# Mutating a minibinder against a Streptomyces DUF6884 protein

The target is a DUF6884 domain-containing protein from Streptomyces.

Target sequence: MSLFDVPAPTRTPRGPVVVIPCSGRKLDRPAEAGKIYTGPLHTHARRTADALTARGGTVLVLSALHGLLPLKKVIEPYDHTWKDPGSITTEELRDQASQMGLIGADVVLLTPGAYTRRALAVWSHAHTPLAHLGIGAQRGRLTALRTRPEEYSPAA

Starting binder: DDEDEDEPLTAEEIAWLNRLNREVVANSPNPLDLSGYEIVATPENMRRVRRLYRRMIRNGYSRRYRYLVRFMERLERVFRELERRRRQ

A model of the two together, with the target as the first chain:
Amino acid sequence: MSLFDVPAPTRTPRGPVVVIPCSGRKLDRPAEAGKIYTGPLHTHARRTADALTARGGTVLVLSALHGLLPLKKVIEPYDHTWKDPGSITTEELRDQASQMGLIGADVVLLTPGAYTRRALAVWSHAHTPLAHLGIGAQRGRLTALRTRPEEYSPAA
Amino acid sequence: DDEDEDEPLTAEEIAWLNRLNREVVANSPNPLDLSGYEIVATPENMRRVRRLYRRMIRNGYSRRYRYLVRFMERLERVFRELERRRRQ
Repeated sequence: MSLFDVPAPTRTPRGPVVVIPCSGRKLDRPAEAGKIYTGPLHTHARRTADALTARGGTVLVLSALHGLLPLKKVIEPYDHTWKDPGSITTEELRDQASQMGLIGADVVLLTPGAYTRRALAVWSHAHTPLAHLGIGAQRGRLTALRTRPEEYSPAA
Repeated sequence: DDEDEDEPLTAEEIAWLNRLNREVVANSPNPLDLSGYEIVATPENMRRVRRLYRRMIRNGYSRRYRYLVRFMERLERVFRELERRRRQ
């Protein structure tokens, strides 16, 4: 039996897992995680995540309150930051990733520093193309990734 | 600005409510599935939720915590429906 006969994992997603930040600005009614966040960094990250997953993959929102959110998950609007009591822990994030079958995924973090630090506790090998950039440079990098996604996609 | 002086709930109480909220979301995989609320809305949890809710309403609360007030109200509605079904 050759190594090429190893069955594919049943729950591993095909293509990259791209993680984007939530935002403080939200719709004022319950909505899907993929629609409820209206802040500019979230919106820029979402556009780039869509480009990076155009040929397959998964987009997740990282929320300080709820942790990892699939785009279709319906949530209530909320006001919560990482400094607030009861923010999700790295252990809870690992549990969420495990329940989703994503511990071993190829991950791209389109997140600012506080989000990236916490996601790296779950996926220590994740790509971090926004690392050490200020807000303006982060937006520029997101635009660059969107226009040339094959250069930064781990599945390329 | 000081931690609890002007807030109706302590940091521990807020963290506890946020953990319940997180558990609800984790166990409700689609918008029609209220299983997360059923898991969380035990008689024991609801006794504490009701005390915290009354304190928030009586004392007022900053708009940033409106989502917790709405969450507690939804828990109460689900809990009353579960009790109603059990009595039938």

All structures and changes in binding described here are computed, not measured.

## Design 1: Ala11Glu, Asn21Leu, Leu52Phe

In the binder's first helix, Ala11 rests on target Pro85, and Asn21 grazes target Leu65 and His66. Leu52, in helix 3, has no lasting target contact. What does changing all three do?

Prediction: This is a poorer predicted binder. It cannot be placed reliably on the target, and no single mutation can be blamed.

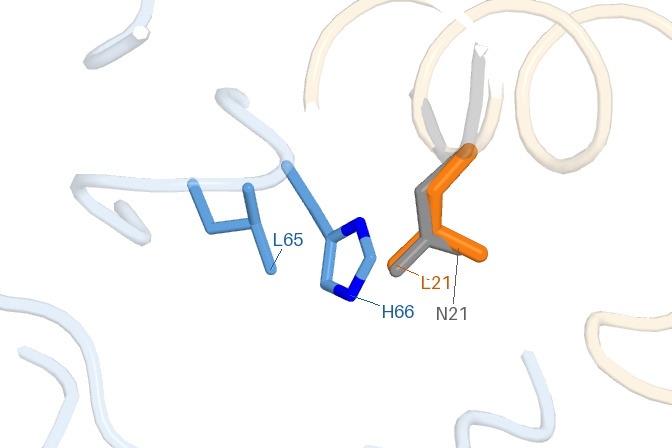
Asn21Leu overlaid on the parent pose near Leu65 and His66, with the old side chain gray, the new one orange and target residues blue. Here and below, any dashes link polar atoms that lie close in one sampled model; some don't hold up in repeat predictions, and the text doesn't count them.

## Design 2: Asn21Tyr, Ser35Arg, Phe79Tyr

Binder Ser35 (helix 2) and Phe79 (helix 4) make no regular contact with the target. What if they change while the lightly engaged Asn21 becomes aromatic?

Prediction: The combination is predicted to boost binding greatly, and it becomes the parent sequence. Tyr21 lies against target Leu65 and His66, while Arg35 and Tyr79 stay off the interface. A broad ring covering both target residues is a plausible cause, though the three mutations are not separated.

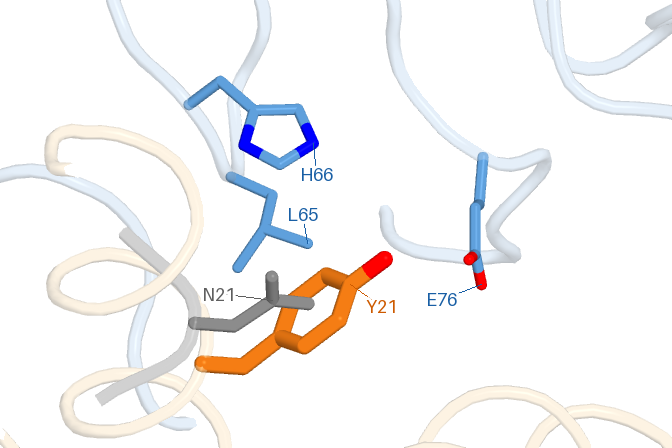
Asn21Tyr beside target Leu65, His66 and Glu76.

## Design 3: Arg22Gln, Val25Pro, Ala26Gly

Binder Arg22 hydrogen-bonds to the backbone of target Leu65 and Gly86, leans on His66 and Ile88, and forms a salt bridge with Glu92. Val25 touches target His66 and makes a backbone hydrogen bond to Lys73, which Ala26 only brushes. How does helix 1 take these three replacements?

Prediction: They are predicted to be very harmful, leaving no dependable pose. Glutamine lacks arginine's charge, and proline and glycine both tend to destabilize helices, so several causes are possible.

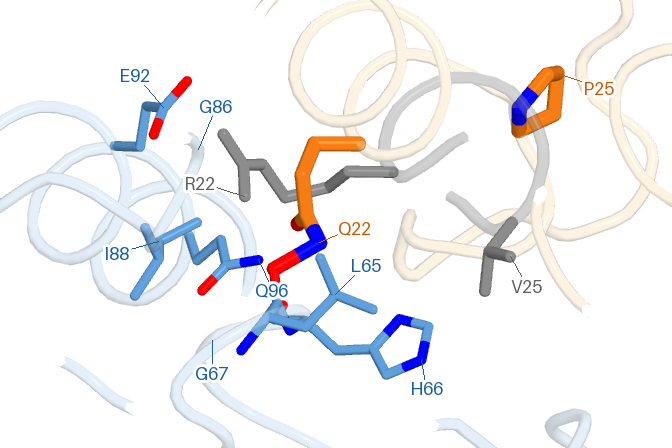
Arg22Gln and Val25Pro with target residues including Leu65, His66, Gly86 and Glu92.

## Design 4: Arg22Gly

What happens if only the Arg22 side chain goes, the one linking target Leu65, His66, Gly86, Ile88 and Glu92?

Prediction: Its removal is predicted to diminish binding sharply. The binder's placement becomes uncertain, probably because glycine supplies none of arginine's reach, charge or side-chain hydrogen bonds. It may also loosen the helix.

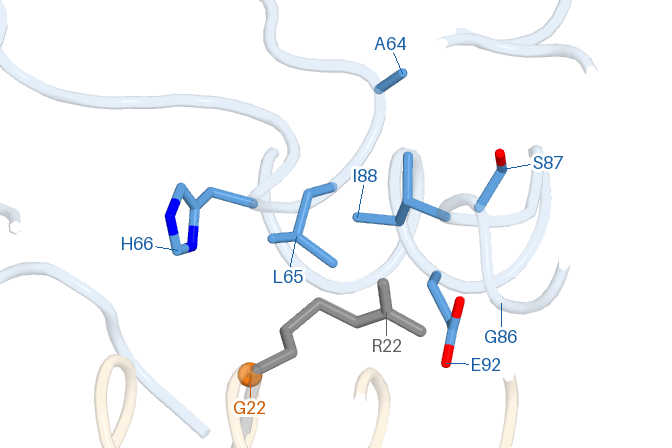
Arg22Gly overlaid on the parent pose near target Leu65, Gly86, Ile88 and Glu92.

## Design 5: Arg22Gln, Val25Ala, Arg64Glu

Binder Arg64, in a loop, lies against target Asp79 and pairs with Asp84. Can its charge be reversed while Arg22 (paired with target Glu92) and Val25 (against target His66) are shortened?

Prediction: The result is a much poorer predicted binder, with no trustworthy pose. Two salt bridges become impossible, and Glu64 may be repelled by the aspartates, but each mutation's share is unknown.

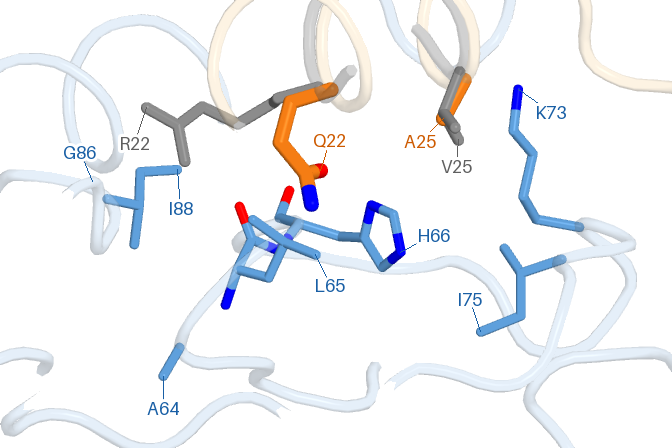
Arg22Gln and Val25Ala overlaid on the parent pose near target Leu65, His66 and Lys73.

## Design 6: Tyr21Glu

The ring of binder Tyr21 covers target Leu65 and His66. Can an acid take its place?

Prediction: Glutamate is predicted to be very harmful, and no clear binding arrangement emerges. It likely covers the leucine poorly and brings negative charge near target Glu76. This supports a role for Tyr21 in the gain of design 2.

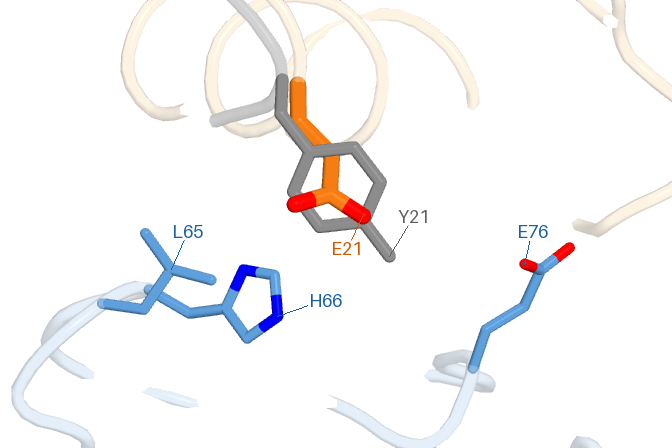
Tyr21Glu overlaid on the parent pose beside target Leu65, His66 and Glu76.

## Design 7: Arg64Ala

Binder Arg64 meets target Asp79 and Asp84. What does trimming it to a methyl group do?

Prediction: The mutation is predicted to diminish binding greatly. Ala64 still touches Asp79, but the salt bridge to Asp84 is gone, suggesting that this acidic patch needs a positive partner.

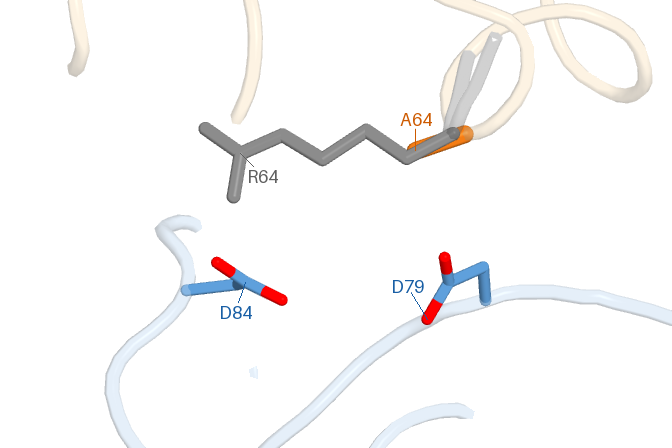
Arg64Ala next to target Asp79 and Asp84.

## Design 8: Asn27Trp

Asn27, at the end of binder helix 1, has no persistent target contact. What does a large aromatic do here?

Prediction: Tryptophan makes this a far poorer predicted binder, whose position on the target is unresolved. Since Asn27 has no contact to lose, the contacts do not explain the drop.

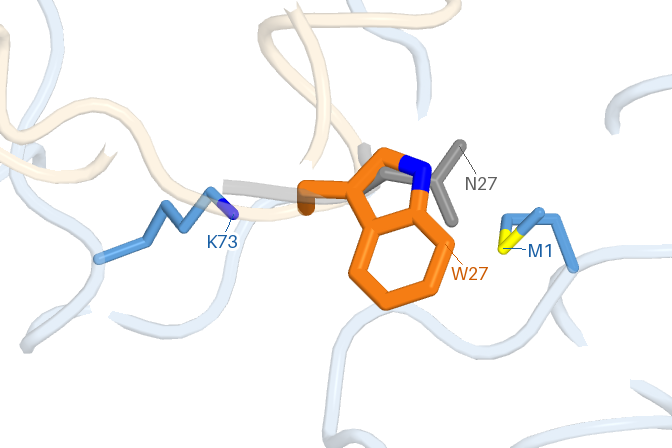
Asn27Trp overlaid on the parent pose near target Met1 and Lys73.

## Design 9: Arg74Tyr

In binder helix 4, Arg74 forms a salt bridge with target Glu76. Can tyrosine stand in?

Prediction: The swap is predicted to be very harmful, and the complex has no convincing pose. The likely cost is the charge pair, which a neutral ring cannot make.

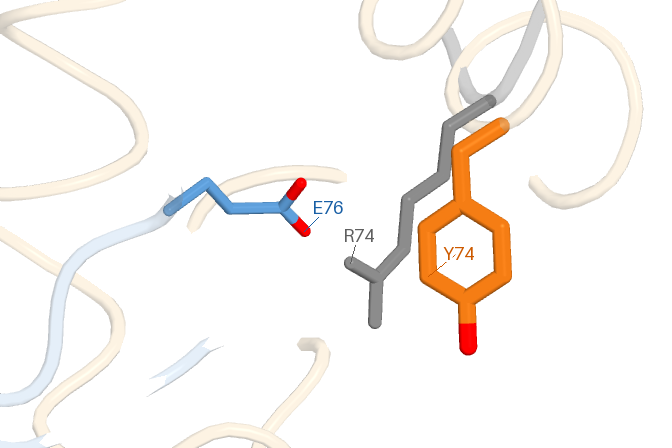
Arg74Tyr beside target Glu76.

## Design 10: Asn18His, Asn30Ser

In helix 1, binder Asn18 touches target Leu65 and hydrogen-bonds to the backbone of Pro85. The binder's loop residue Asn30 skims target Val74. What comes of replacing both asparagines?

Prediction: The pair is predicted to be harmless, with no real gain, so the parent sequence stays. His18 keeps the old contacts, reaches target His80 and Gly86, and adds a hydrogen bond to the Gly86 backbone. Ser30 still only skims Val74, and binder Ala15 leaves Pro85. The gains and losses may cancel.

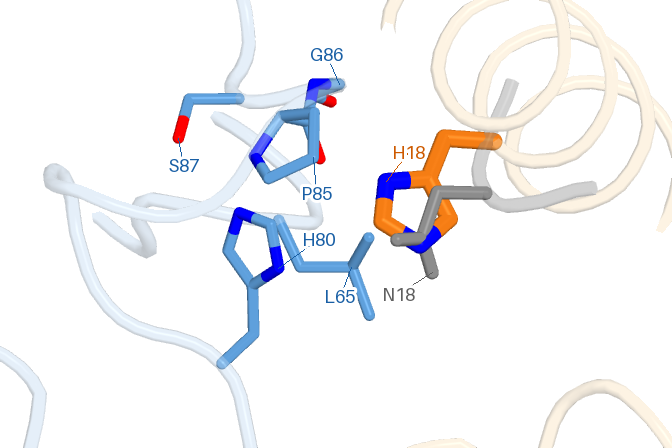
Asn18His with target residues including Leu65, His80, Pro85 and Gly86.

## Design 11: Arg22Glu, Asn27Phe, Arg64Thr

Binder Arg22 and Arg64 pair with target Glu92 and Asp84, respectively, while Asn27 has no regular partner. How does the binder fare with all three replaced?

Prediction: It is a much poorer predicted binder and cannot be positioned with confidence. Glu22 would face a like charge, and Thr64 cannot form a salt bridge. Each position has also suffered from a different single mutation, so all three may contribute.

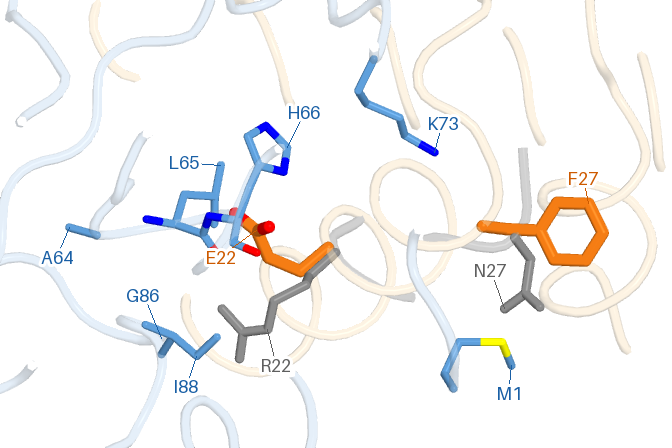
Arg22Glu and Asn27Phe overlaid on the parent pose near target Leu65, His66 and Lys73.

## Design 12: Ile14Leu, Asn18His

Binder Ile14 sits against target Pro85, and one helical turn away, Asn18 contacts Leu65 and the Pro85 backbone. What if these neighbors change together?

Prediction: Together they are predicted to boost binding strongly, giving a new parent sequence. Leu14 stays on Pro85, while His18 retains asparagine's contacts and adds target His80 and Gly86. Elsewhere, target Asp79 gains a salt bridge from binder Arg64 and a hydrogen bond to its backbone from binder Tyr67.

His18 brings no net gain in design 10, so either Leu14 matters, perhaps by seating the helix better, or Ser30 masks a benefit there.

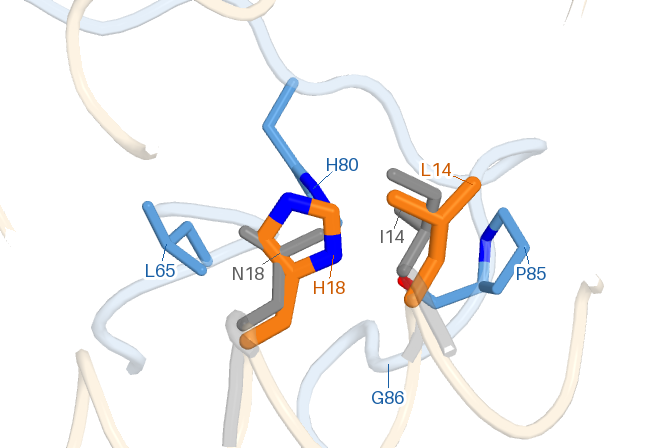
Ile14Leu and Asn18His near target Leu65, His80, Pro85 and Gly86.

## Design 13: Tyr67His

Tyr67, in binder helix 4, lies against target Tyr78 and Asp79 and hydrogen-bonds to the latter's backbone. Will a smaller ring serve?

Prediction: Histidine is predicted to diminish binding substantially. It holds only the Tyr78 contact. Binder Arg64 also loses its packing and salt bridge with Asp79, and Ala15 slips off target Pro85. Tyrosine's larger ring may brace this part of the interface.

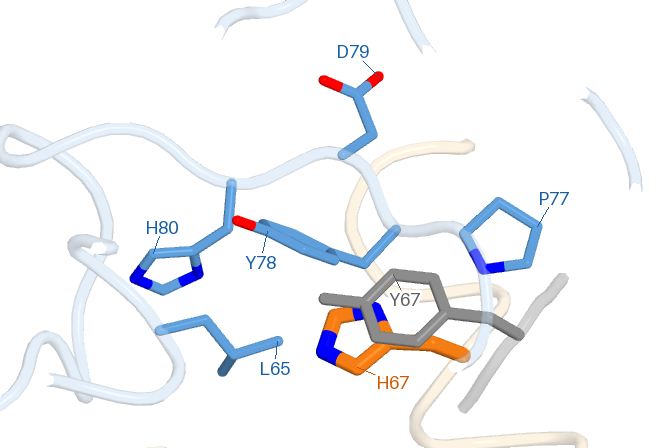
Tyr67His with target residues including Leu65, Tyr78 and Asp79.

## Design 14: Ala11Glu, Arg22Lys

Binder Ala11 touches target Pro85, and Arg22 links the Leu65 and Gly86 backbones with His66, Ile88 and Glu92. What happens with an acid at the first position and a different base at the second?

Prediction: This pair is predicted to be very harmful. Glu11 still touches Pro85, and Lys22 keeps the Glu92 salt bridge and Gly86 hydrogen bond. However, it merely rests on Leu65 and loses His66 and Ile88. Binder His18 leaves Gly86, while Pro31 picks up target Pro30.

Charge alone seems insufficient, as lysine lacks arginine's flat tip with several hydrogen-bond donors. Glu11 may share the blame.

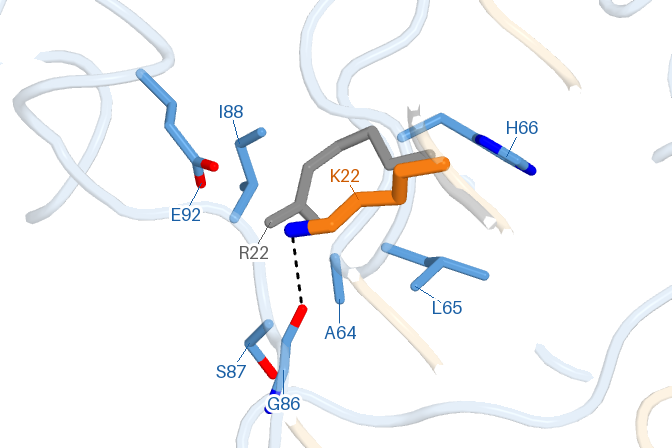
Arg22Lys among target residues including Leu65, His66, Gly86, Ile88 and Glu92.

## Design 15: Arg64Tyr

Binder Arg64 now pairs with both target Asp79 and Asp84 and hydrogen-bonds to the Asp79 backbone. How does an aromatic compare?

Prediction: Tyrosine yields a far poorer predicted binder. Tyr64 makes no lasting target contact. Binder Tyr67 picks up target Leu65, but it and His18 lose their hydrogen bonds to the target backbone, and Ala15 leaves Pro85. As with alanine, the missing positive charge is the likely cause.

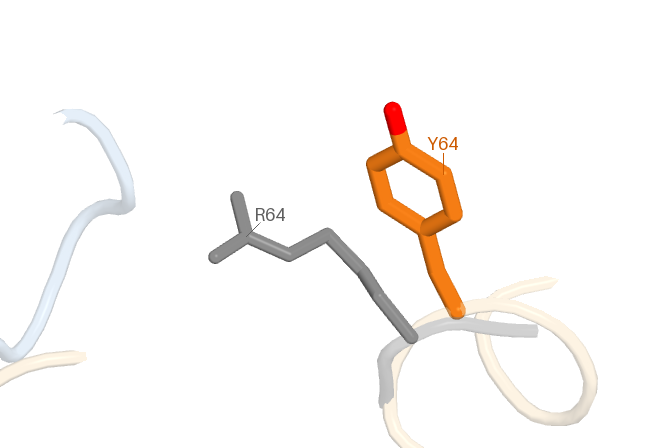
Arg64Tyr, with the parent binder overlaid on the new pose and no target residue close enough to draw.

## Design 16: Val40Gly

Val40, in binder helix 2, has no stable contact with the target. Does removing its side chain matter?

Prediction: The mutation is predicted to be helpful, and it is kept. Gly40 stays off the interface too, but binder Tyr21 now touches and hydrogen-bonds to target Glu76, and Pro31 reaches target Ile75. Binder Tyr67 gives up its Asp79 contacts. A small shift in the binder could be responsible, though nothing at position 40 directly explains the gain.

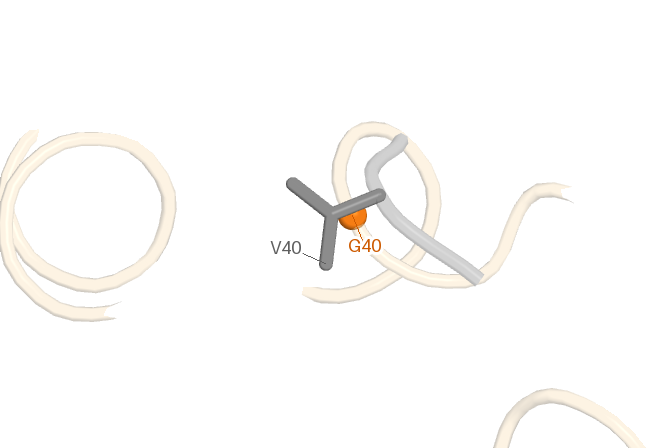
Val40Gly, with no target residue close enough to draw.

## The resulting binder

Design 16 is the best overall, a far better predicted binder than the start, with a confidently modelled interface. It carries Ile14Leu, Asn18His, Asn21Tyr, Ser35Arg, Val40Gly and Phe79Tyr.

Final binder: DDEDEDEPLTAEELAWLHRLYREVVANSPNPLDLRGYEIGATPENMRRVRRLYRRMIRNGYSRRYRYLVRFMERLERVYRELERRRRQ

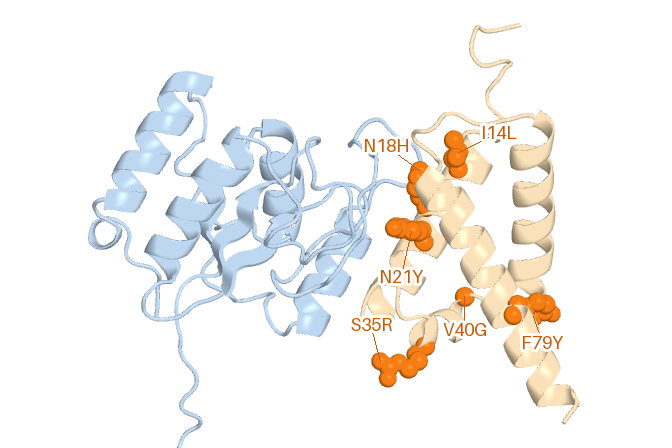
The whole final complex, with the target pale blue, the binder pale orange and side chains that differ from the start as orange spheres.

## What this target wants

The predictions favor three binder arginines facing the target's acids: Arg22 at Glu92, Arg64 at Asp79 and Asp84, and Arg74 at Glu76. Arg22 also hydrogen-bonds to the target backbone, a role that lysine fills only partly.

They also favor two binder tyrosines, Tyr21 over target Leu65 and His66, and Tyr67 against target Leu65 and Tyr78. Around target Pro85, the preferred arrangement is nonpolar Ala11, Leu14 and Ala15, with His18 bonding to the backbone, although the evidence there comes from combined mutations. Binder Val25 and Ser28 add backbone hydrogen bonds to target Lys73.

The changes to avoid, by these predictions, are replacing any of the three arginines, putting an acid at binder position 21, shrinking Tyr67 to histidine and placing tryptophan at 27. Positions 27 and 40 also show that a binder residue with no steady target contact can still shift predicted binding in either direction.